# Review of a minibinder against a Trueperella GNAT family acetyltransferase

The target was an acetyltransferase (GNAT) family protein from Trueperella.

Target sequence: MLGASAAFWRLNAWGGEVLEREESPGLGLVLLGGEAGPTLIAYGEPGSAIPALTDLAGRGVIPARTMINREVYGALDEPLREHFGPNWGHAWDFFWADRPLAPVEHCDRVEFCAAGSAQMDGVREEIRAALLASNPISDAVGELDHLDWFFLRAPDGNIATVMGAEKVGEGIGFHGLGTVPDYRGNGYGGATMVGAVNAALERGAFIRFGVWAWNEGAMRLYTRLGITHDGAIISGRAEPFEELRGT

Starting binder sequence: MIFKFIMEKGDKKITLTLEFDPKDKNVIDKAINLFEENAPTIKKVFSPDEMDDLFNQFILKAMEEVKEARKQ

Nothing was measured experimentally; all structures and binding effects are computational predictions.

## Step 1: A39F

The first swap put phenylalanine in place of Ala39, which sat in the binder's first helix against the target's Trp214. Predicted binding was far weaker, and the starting design remained the baseline. The variant could not be placed reliably on the target, perhaps because the space beside Trp214 admitted a methyl group but not a ring.

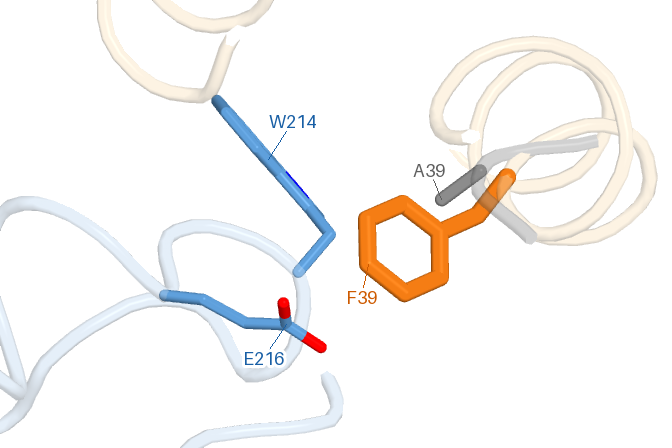
A39F beside Trp214 and Glu216, with the old side chain in gray, the new one in orange and the target's residues in blue. Only one of the repeated predictions is pictured each time, with dashes for its possible hydrogen bonds; some don't hold up in repeat predictions, and the text doesn't count them.

## Step 2: L60Y

Leu60, in the binder's second helix, rested on the target's Pro136 and was changed to tyrosine. Predicted affinity decreased, so the swap was dropped. Tyr60 still met Pro136, but the binder's Ile32 lost contact with the target's Phe241. The larger ring may have shifted the binder without finding a new partner.

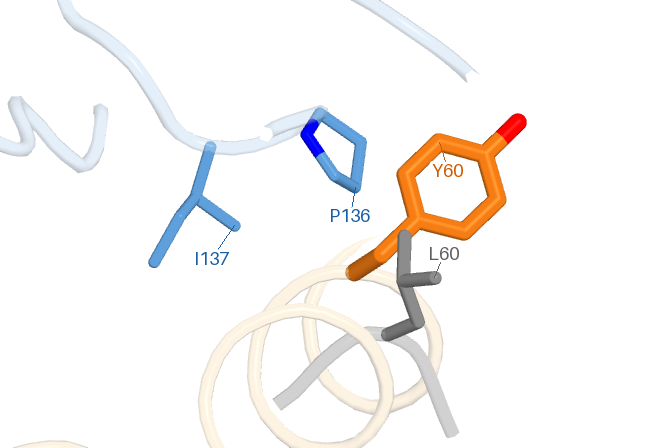
L60Y near the target's Pro136 and Ile137.

## Step 3: F35P+K43M

Two swaps in the first helix replaced Phe35, which lay against the target's Trp214, and Lys43, which formed a salt bridge with the target's Glu216. The result was a much poorer predicted binder and was discarded. No dependable model of the complex emerged. Proline can disrupt a helix and methionine cannot form a salt bridge, so either could have contributed.

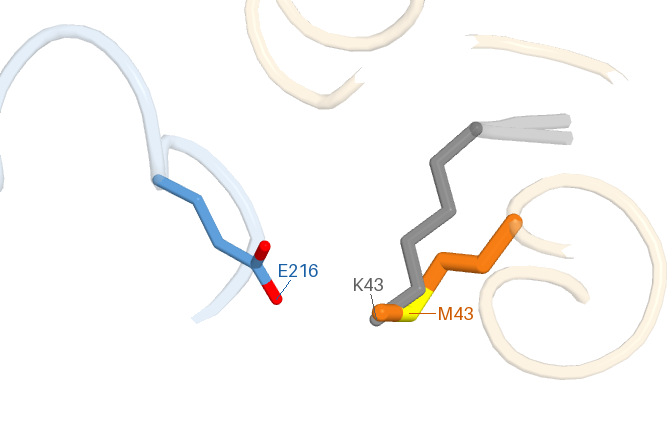
K43M with the target's Glu216.

## Step 4: I28F+D49Q

Ile28 in the first helix, which contacted the target's Phe241, became phenylalanine, while Asp49 in the second, which only grazed the target's Arg184, became glutamine. The pair was far inferior by the score, and the baseline stood. The binding geometry was too uncertain to interpret. Crowding near Phe241 was plausible, but could not be separated from the loss of charge.

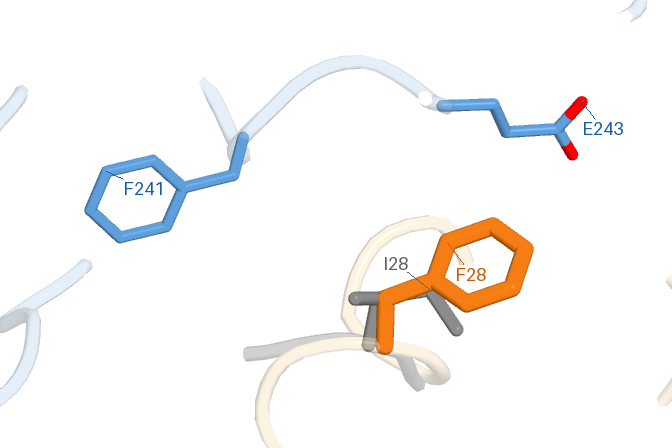
I28F next to the target's Phe241 and Glu243.

## Step 5: E36M+D53E

This step changed Glu36 in the first helix, which lightly brushed the target's His90, Ala91 and Trp214, and Asp53 in the second, which lay against the target's Arg184 in a salt bridge. The predicted effect was negative, and neither swap was kept. Met36 settled on Ala91 and Trp214, while Glu53 retained the salt bridge without the packing. The added nonpolar contact apparently did not repay what the pair gave up.

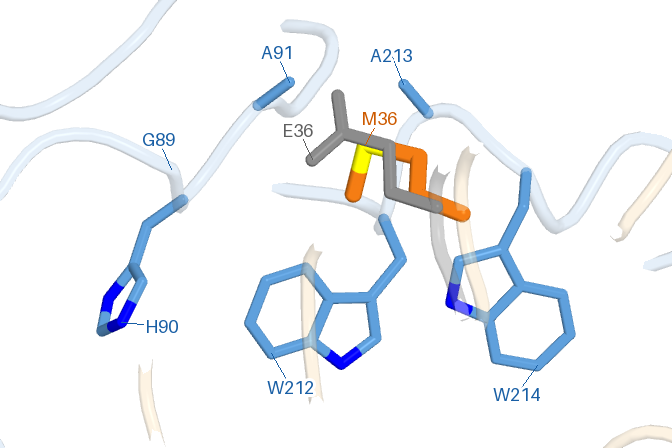
E36M among target residues including His90, Ala91, Trp212 and Trp214.

## Step 6: P48D

Pro48, early in the binder's second helix, sat against the target's Gly217 and was replaced by aspartate. Predicted affinity increased, and this design became the baseline. Asp48 kept the Gly217 contact and added a salt bridge to the target's Arg220, while the binder's Leu60 gained contact with the target's Ile137. The new charge pair was the likeliest cause, and aspartate also generally suits the start of a helix.

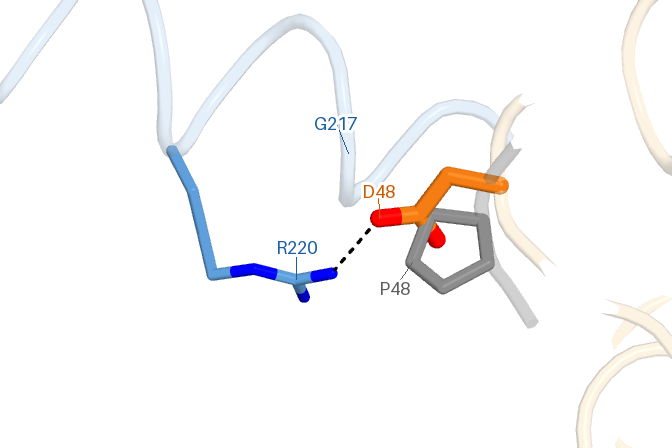
P48D beside the target's Gly217 and Arg220.

## Step 7: M63K

Lysine replaced Met63, a second-helix residue nestled against the target's Phe241 and Arg245. Predicted binding was essentially unchanged, and methionine stayed. Lys63 only skimmed the target's Ile137. The binder's Ile28 and Leu60 lost their contacts with Phe241 and Ile137, respectively, while its Asn26 closed on the target's Pro240. The methionine's contacts therefore seemed dispensable, or their loss was offset.

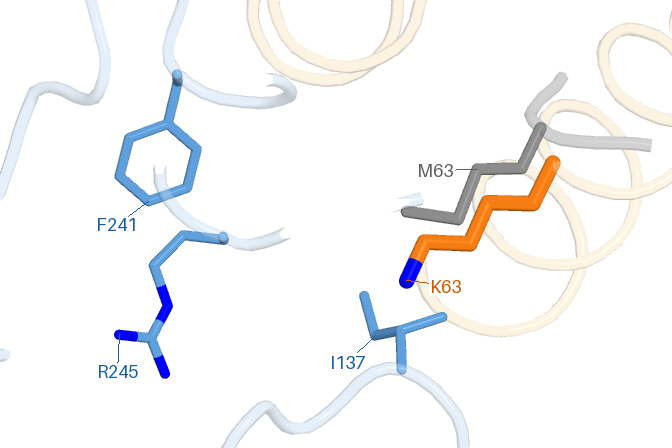
M63K with the target's Ile137, Phe241 and Arg245.

## Step 8: F35L

The binder's Phe35, a first-helix partner of the target's Trp214, was changed to leucine. Predicted affinity decreased sharply, and the swap was rejected. The variant had no trustworthy bound arrangement. Since leucine is both hydrophobic and comfortable in helices, the result suggested that Trp214 needed the size or flat aromatic face of phenylalanine.

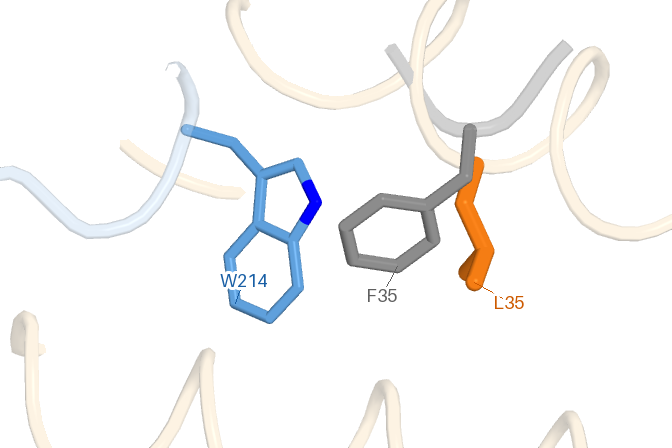
F35L beside the target's Trp214.

## Step 9: N26Y+E36N

Tyrosine replaced Asn26, a binder loop residue with only glancing contact to the target's Asn87 and Pro240. Asparagine replaced the binder's Glu36, which brushed the target's His90, Ala91, Ala213 and Trp214. This was a poorer predicted binder than the baseline and was set aside.

Tyr26 spread over the target's Pro86, Asn87, Ala238 and Pro240 and hydrogen-bonded to the Ala238 backbone, while Asn36 bonded to the backbone of the target's Gly89. Other contacts also formed, but the binder's Lys25, Ile32 and Asp49 lost their respective target partners Glu243, His90 and Arg184. The contacts did not clearly explain the decline or assign it to one swap.

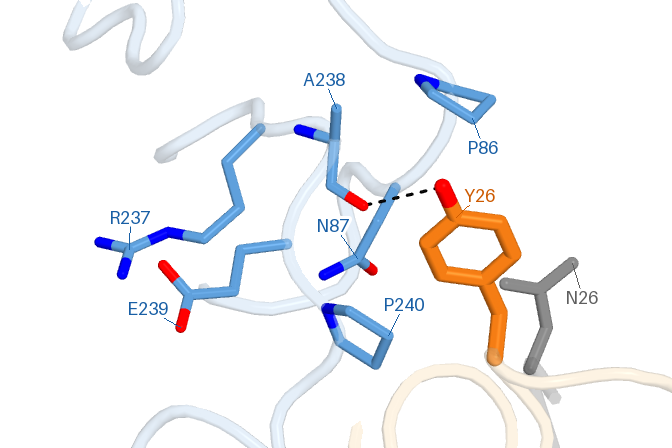
N26Y among target residues including Pro86, Asn87, Ala238 and Pro240.

## Step 10: M51F

Met51 reached from the binder's second helix to the target's Trp214 and was changed to phenylalanine. The predicted effect was strongly negative, leaving the baseline as it was. No reliable complex was obtained. A flexible methionine probably fitted around the tryptophan in a way that a rigid ring could not.

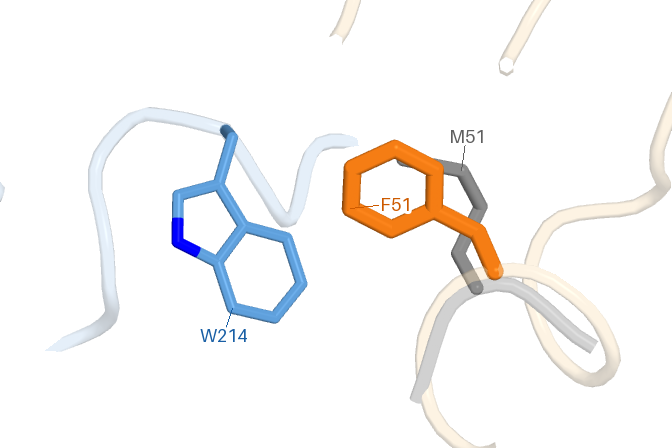
M51F next to the target's Trp214.

## Step 11: D29P+F35V

Both swaps fell in the first helix. Asp29 had hydrogen-bonded to the target's His90 and Phe241 backbone and lain against its Pro240 and Phe241, and Phe35 had rested on the target's Trp214. Predicted binding was much weaker, and both swaps were dropped.

Pro29 kept only the packing against Phe241, while Val35 still reached Trp214. Despite new polar contacts elsewhere, the binder's Ile32 left Phe241 and its Asn33 lost a hydrogen bond to the target's Trp88 backbone. Lost hydrogen bonds and the missing aromatic ring could both have mattered.

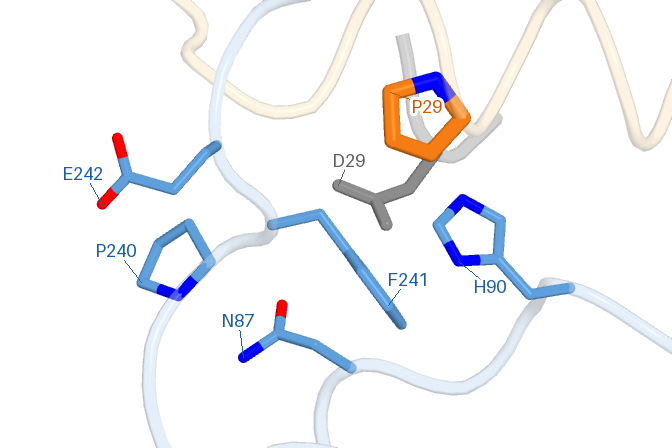
D29P near target residues including Asn87, His90, Pro240 and Phe241.

## Step 12: N26F+D52E

The binder's loop residue Asn26, in marginal contact with the target's Asn87 and Pro240, became phenylalanine. Asp52 in the second helix, hydrogen-bonded to the target's Asn215, became glutamate. The design was a better predicted binder, and both swaps joined P48D in the baseline.

Phe26 lay across the target's Asn87, Ala238, Glu239 and Pro240. Glu52 kept the hydrogen bond and also leaned on the target's Trp214 and Asn215. The binder's Asp29 gained a hydrogen bond to Asn87, although its Lys25 lost the salt bridge to the target's Glu243. Both larger side chains plausibly covered more surface, but neither was tested alone.

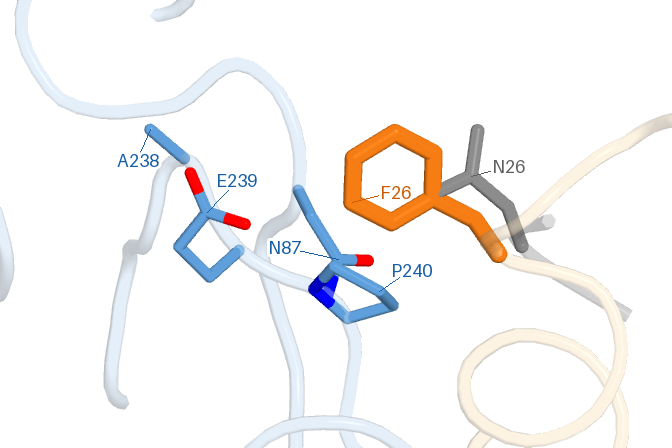
N26F with the target's Asn87, Ala238, Glu239 and Pro240.

## Step 13: F26W+M51Y

Tryptophan replaced the binder's Phe26, which covered the target's Asn87 and Ala238 to Pro240, and tyrosine replaced its Met51, beside the target's Trp214. By the score the variant was far inferior, and it was not retained.

Trp26 traded Ala238 for the target's Pro86, and Tyr51 still met Trp214. The binder gained contacts through Lys43 and Asp48, but its Asp29, Ile32 and Asn33 lost those with the target's His90, Trp212 and Trp88, respectively. Given step 10, a ring at position 51 was the likelier cause, though Trp26 could have contributed.

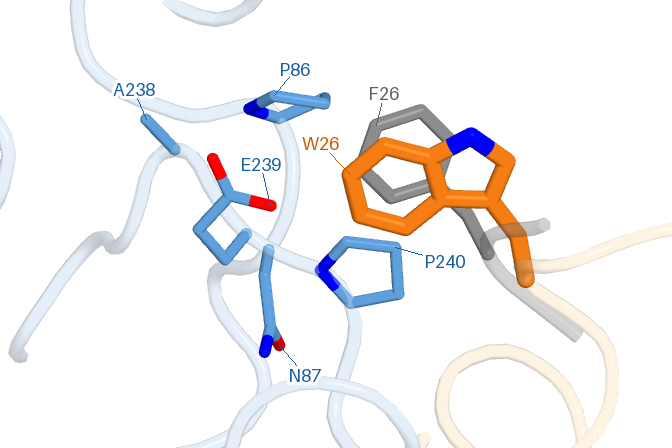
F26W beside the target's Pro86, Asn87 and Ala238 to Pro240.

## Step 14: A39M+V66H

This step altered Ala39 in the first helix, against the target's Trp214, and Val66 in the second, just within reach of the target's Glu242. Predicted affinity decreased greatly, so the baseline held. Met39 still touched Trp214 and His66 hydrogen-bonded to Glu242, but the binder's Asn33 lost its bond to the target's His90 backbone. As in step 1, excess bulk at position 39 was a reasonable explanation, though it was not isolated here.

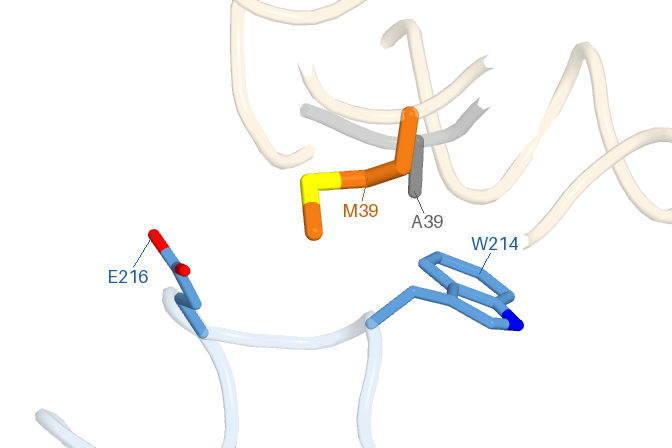
A39M near the target's Trp214 and Glu216.

## Step 15: E65K

Glu65, in the binder's second helix, had no consistent contact with the target and was changed to lysine. The predicted effect was about neutral, and glutamate was retained. Lys65 found no lasting partner either, which probably explained why reversing the charge mattered so little.

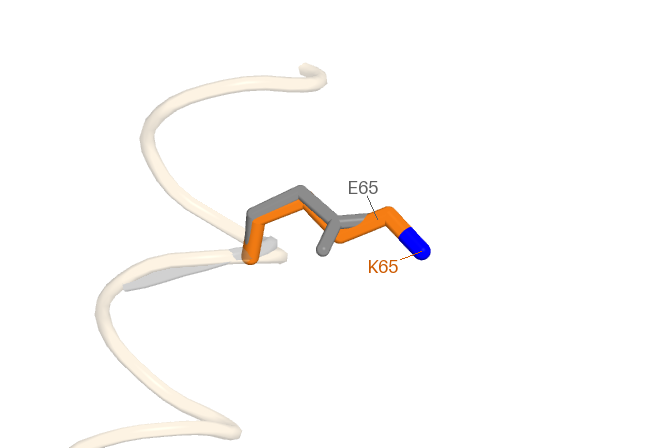
E65K, with no target residue near enough to be drawn.

## Step 16: N56M+L60Y

The swaps replaced two second-helix residues that lay on the target's Pro136 and Ile137, with Asn56 also hydrogen-bonding to the backbone of the target's Ser134. Predicted binding was weaker, and the pair was dropped.

Met56 contacted the target's Asn135, Pro136 and Ile137 but lacked the hydrogen bond, and Tyr60 touched only Pro136. The binder's Glu36 gained a bond to the target's Ala91 backbone. L60Y had already been unfavorable alone, so the cost of N56M, if any, remained unclear.

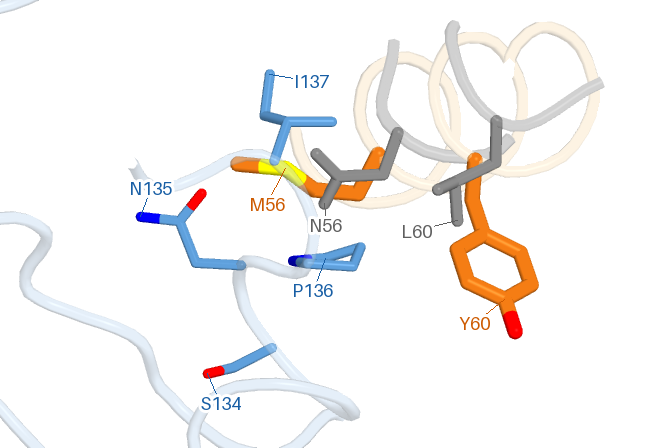
N56M+L60Y along the target's Ser134, Asn135, Pro136 and Ile137.

## Step 17: K43W+E52H

Lys43 in the first helix, by now only grazing the target's Glu216, became tryptophan. Glu52 in the second, which leaned on the target's Trp214 and Asn215 and hydrogen-bonded to the latter, became histidine. The variant was inferior by the score and was not carried forward.

Trp43 bonded to the Trp214 backbone and rested on Asn215 and Glu216. His52 touched the target's Asn135 and Trp214 but no longer engaged Asn215. That loss may have outweighed the new contacts, although either swap could have been responsible.

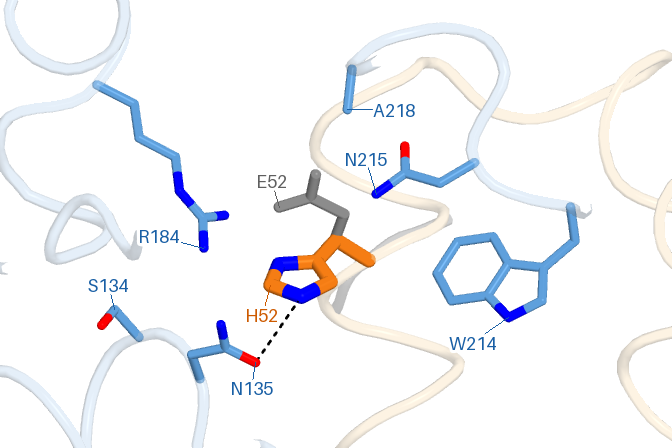
E52H among target residues including Asn135, Arg184, Trp214 and Asn215.

## The final design: N26F+P48D+D52E

The best design was the baseline established in step 12. Its predicted binding was far stronger than that of the starting design, and its interface was modelled with confidence.

Final binder sequence: MIFKFIMEKGDKKITLTLEFDPKDKFVIDKAINLFEENAPTIKKVFSDDEMEDLFNQFILKAMEEVKEARKQ

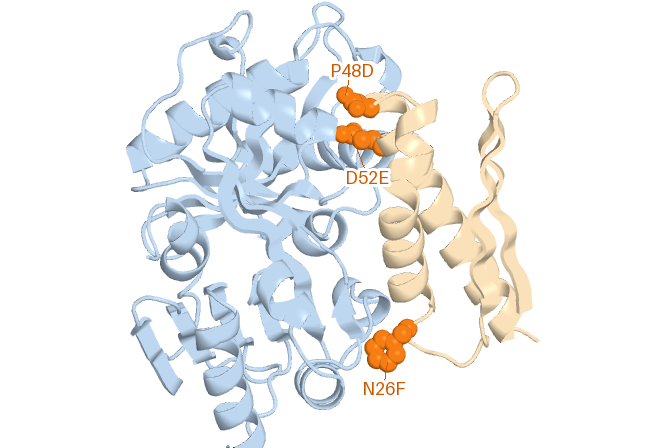
The whole final complex, with the target in pale blue, the binder in pale orange and the side chains of N26F+P48D+D52E as orange spheres.

## What this target wants from a binder

The predictions favored a close hydrophobic fit around the target's Trp214, supplied by the binder's Phe35, Ala39, Met51 and Phe55. The preferred side chains were aromatic at 35, small at 39 and flexible at 51. Every variant that altered one of these three was a much poorer predicted binder, including a single swap at each.

Two neighboring patches extended the modelled interface. The binder's Ile28 and Ile32 gave nonpolar cover to the target's Phe241, while its Asp29 and Asn33 hydrogen-bonded to the target's Asn87 to His90 segment. The binder's Phe55, Asn56, Ile59 and Leu60 covered the target's Pro136 and Ile137, with leucine preferred over tyrosine at 60. Positions 32, 33, 55 and 59 were never varied, so their roles rested on modelled contacts alone.

Around this core, the predictions favored aspartate at binder position 48, facing the target's Arg220, and the combination of phenylalanine at 26 with a hydrogen-bonding glutamate at 52. Positions 63 and 65 tolerated lysine without benefit. The predictions argued against bulk at 39, rings at 51, removing the ring at 35 and, less certainly, proline in the first helix. New contacts alone were a poor guide, since several variants gained them while predicted affinity decreased.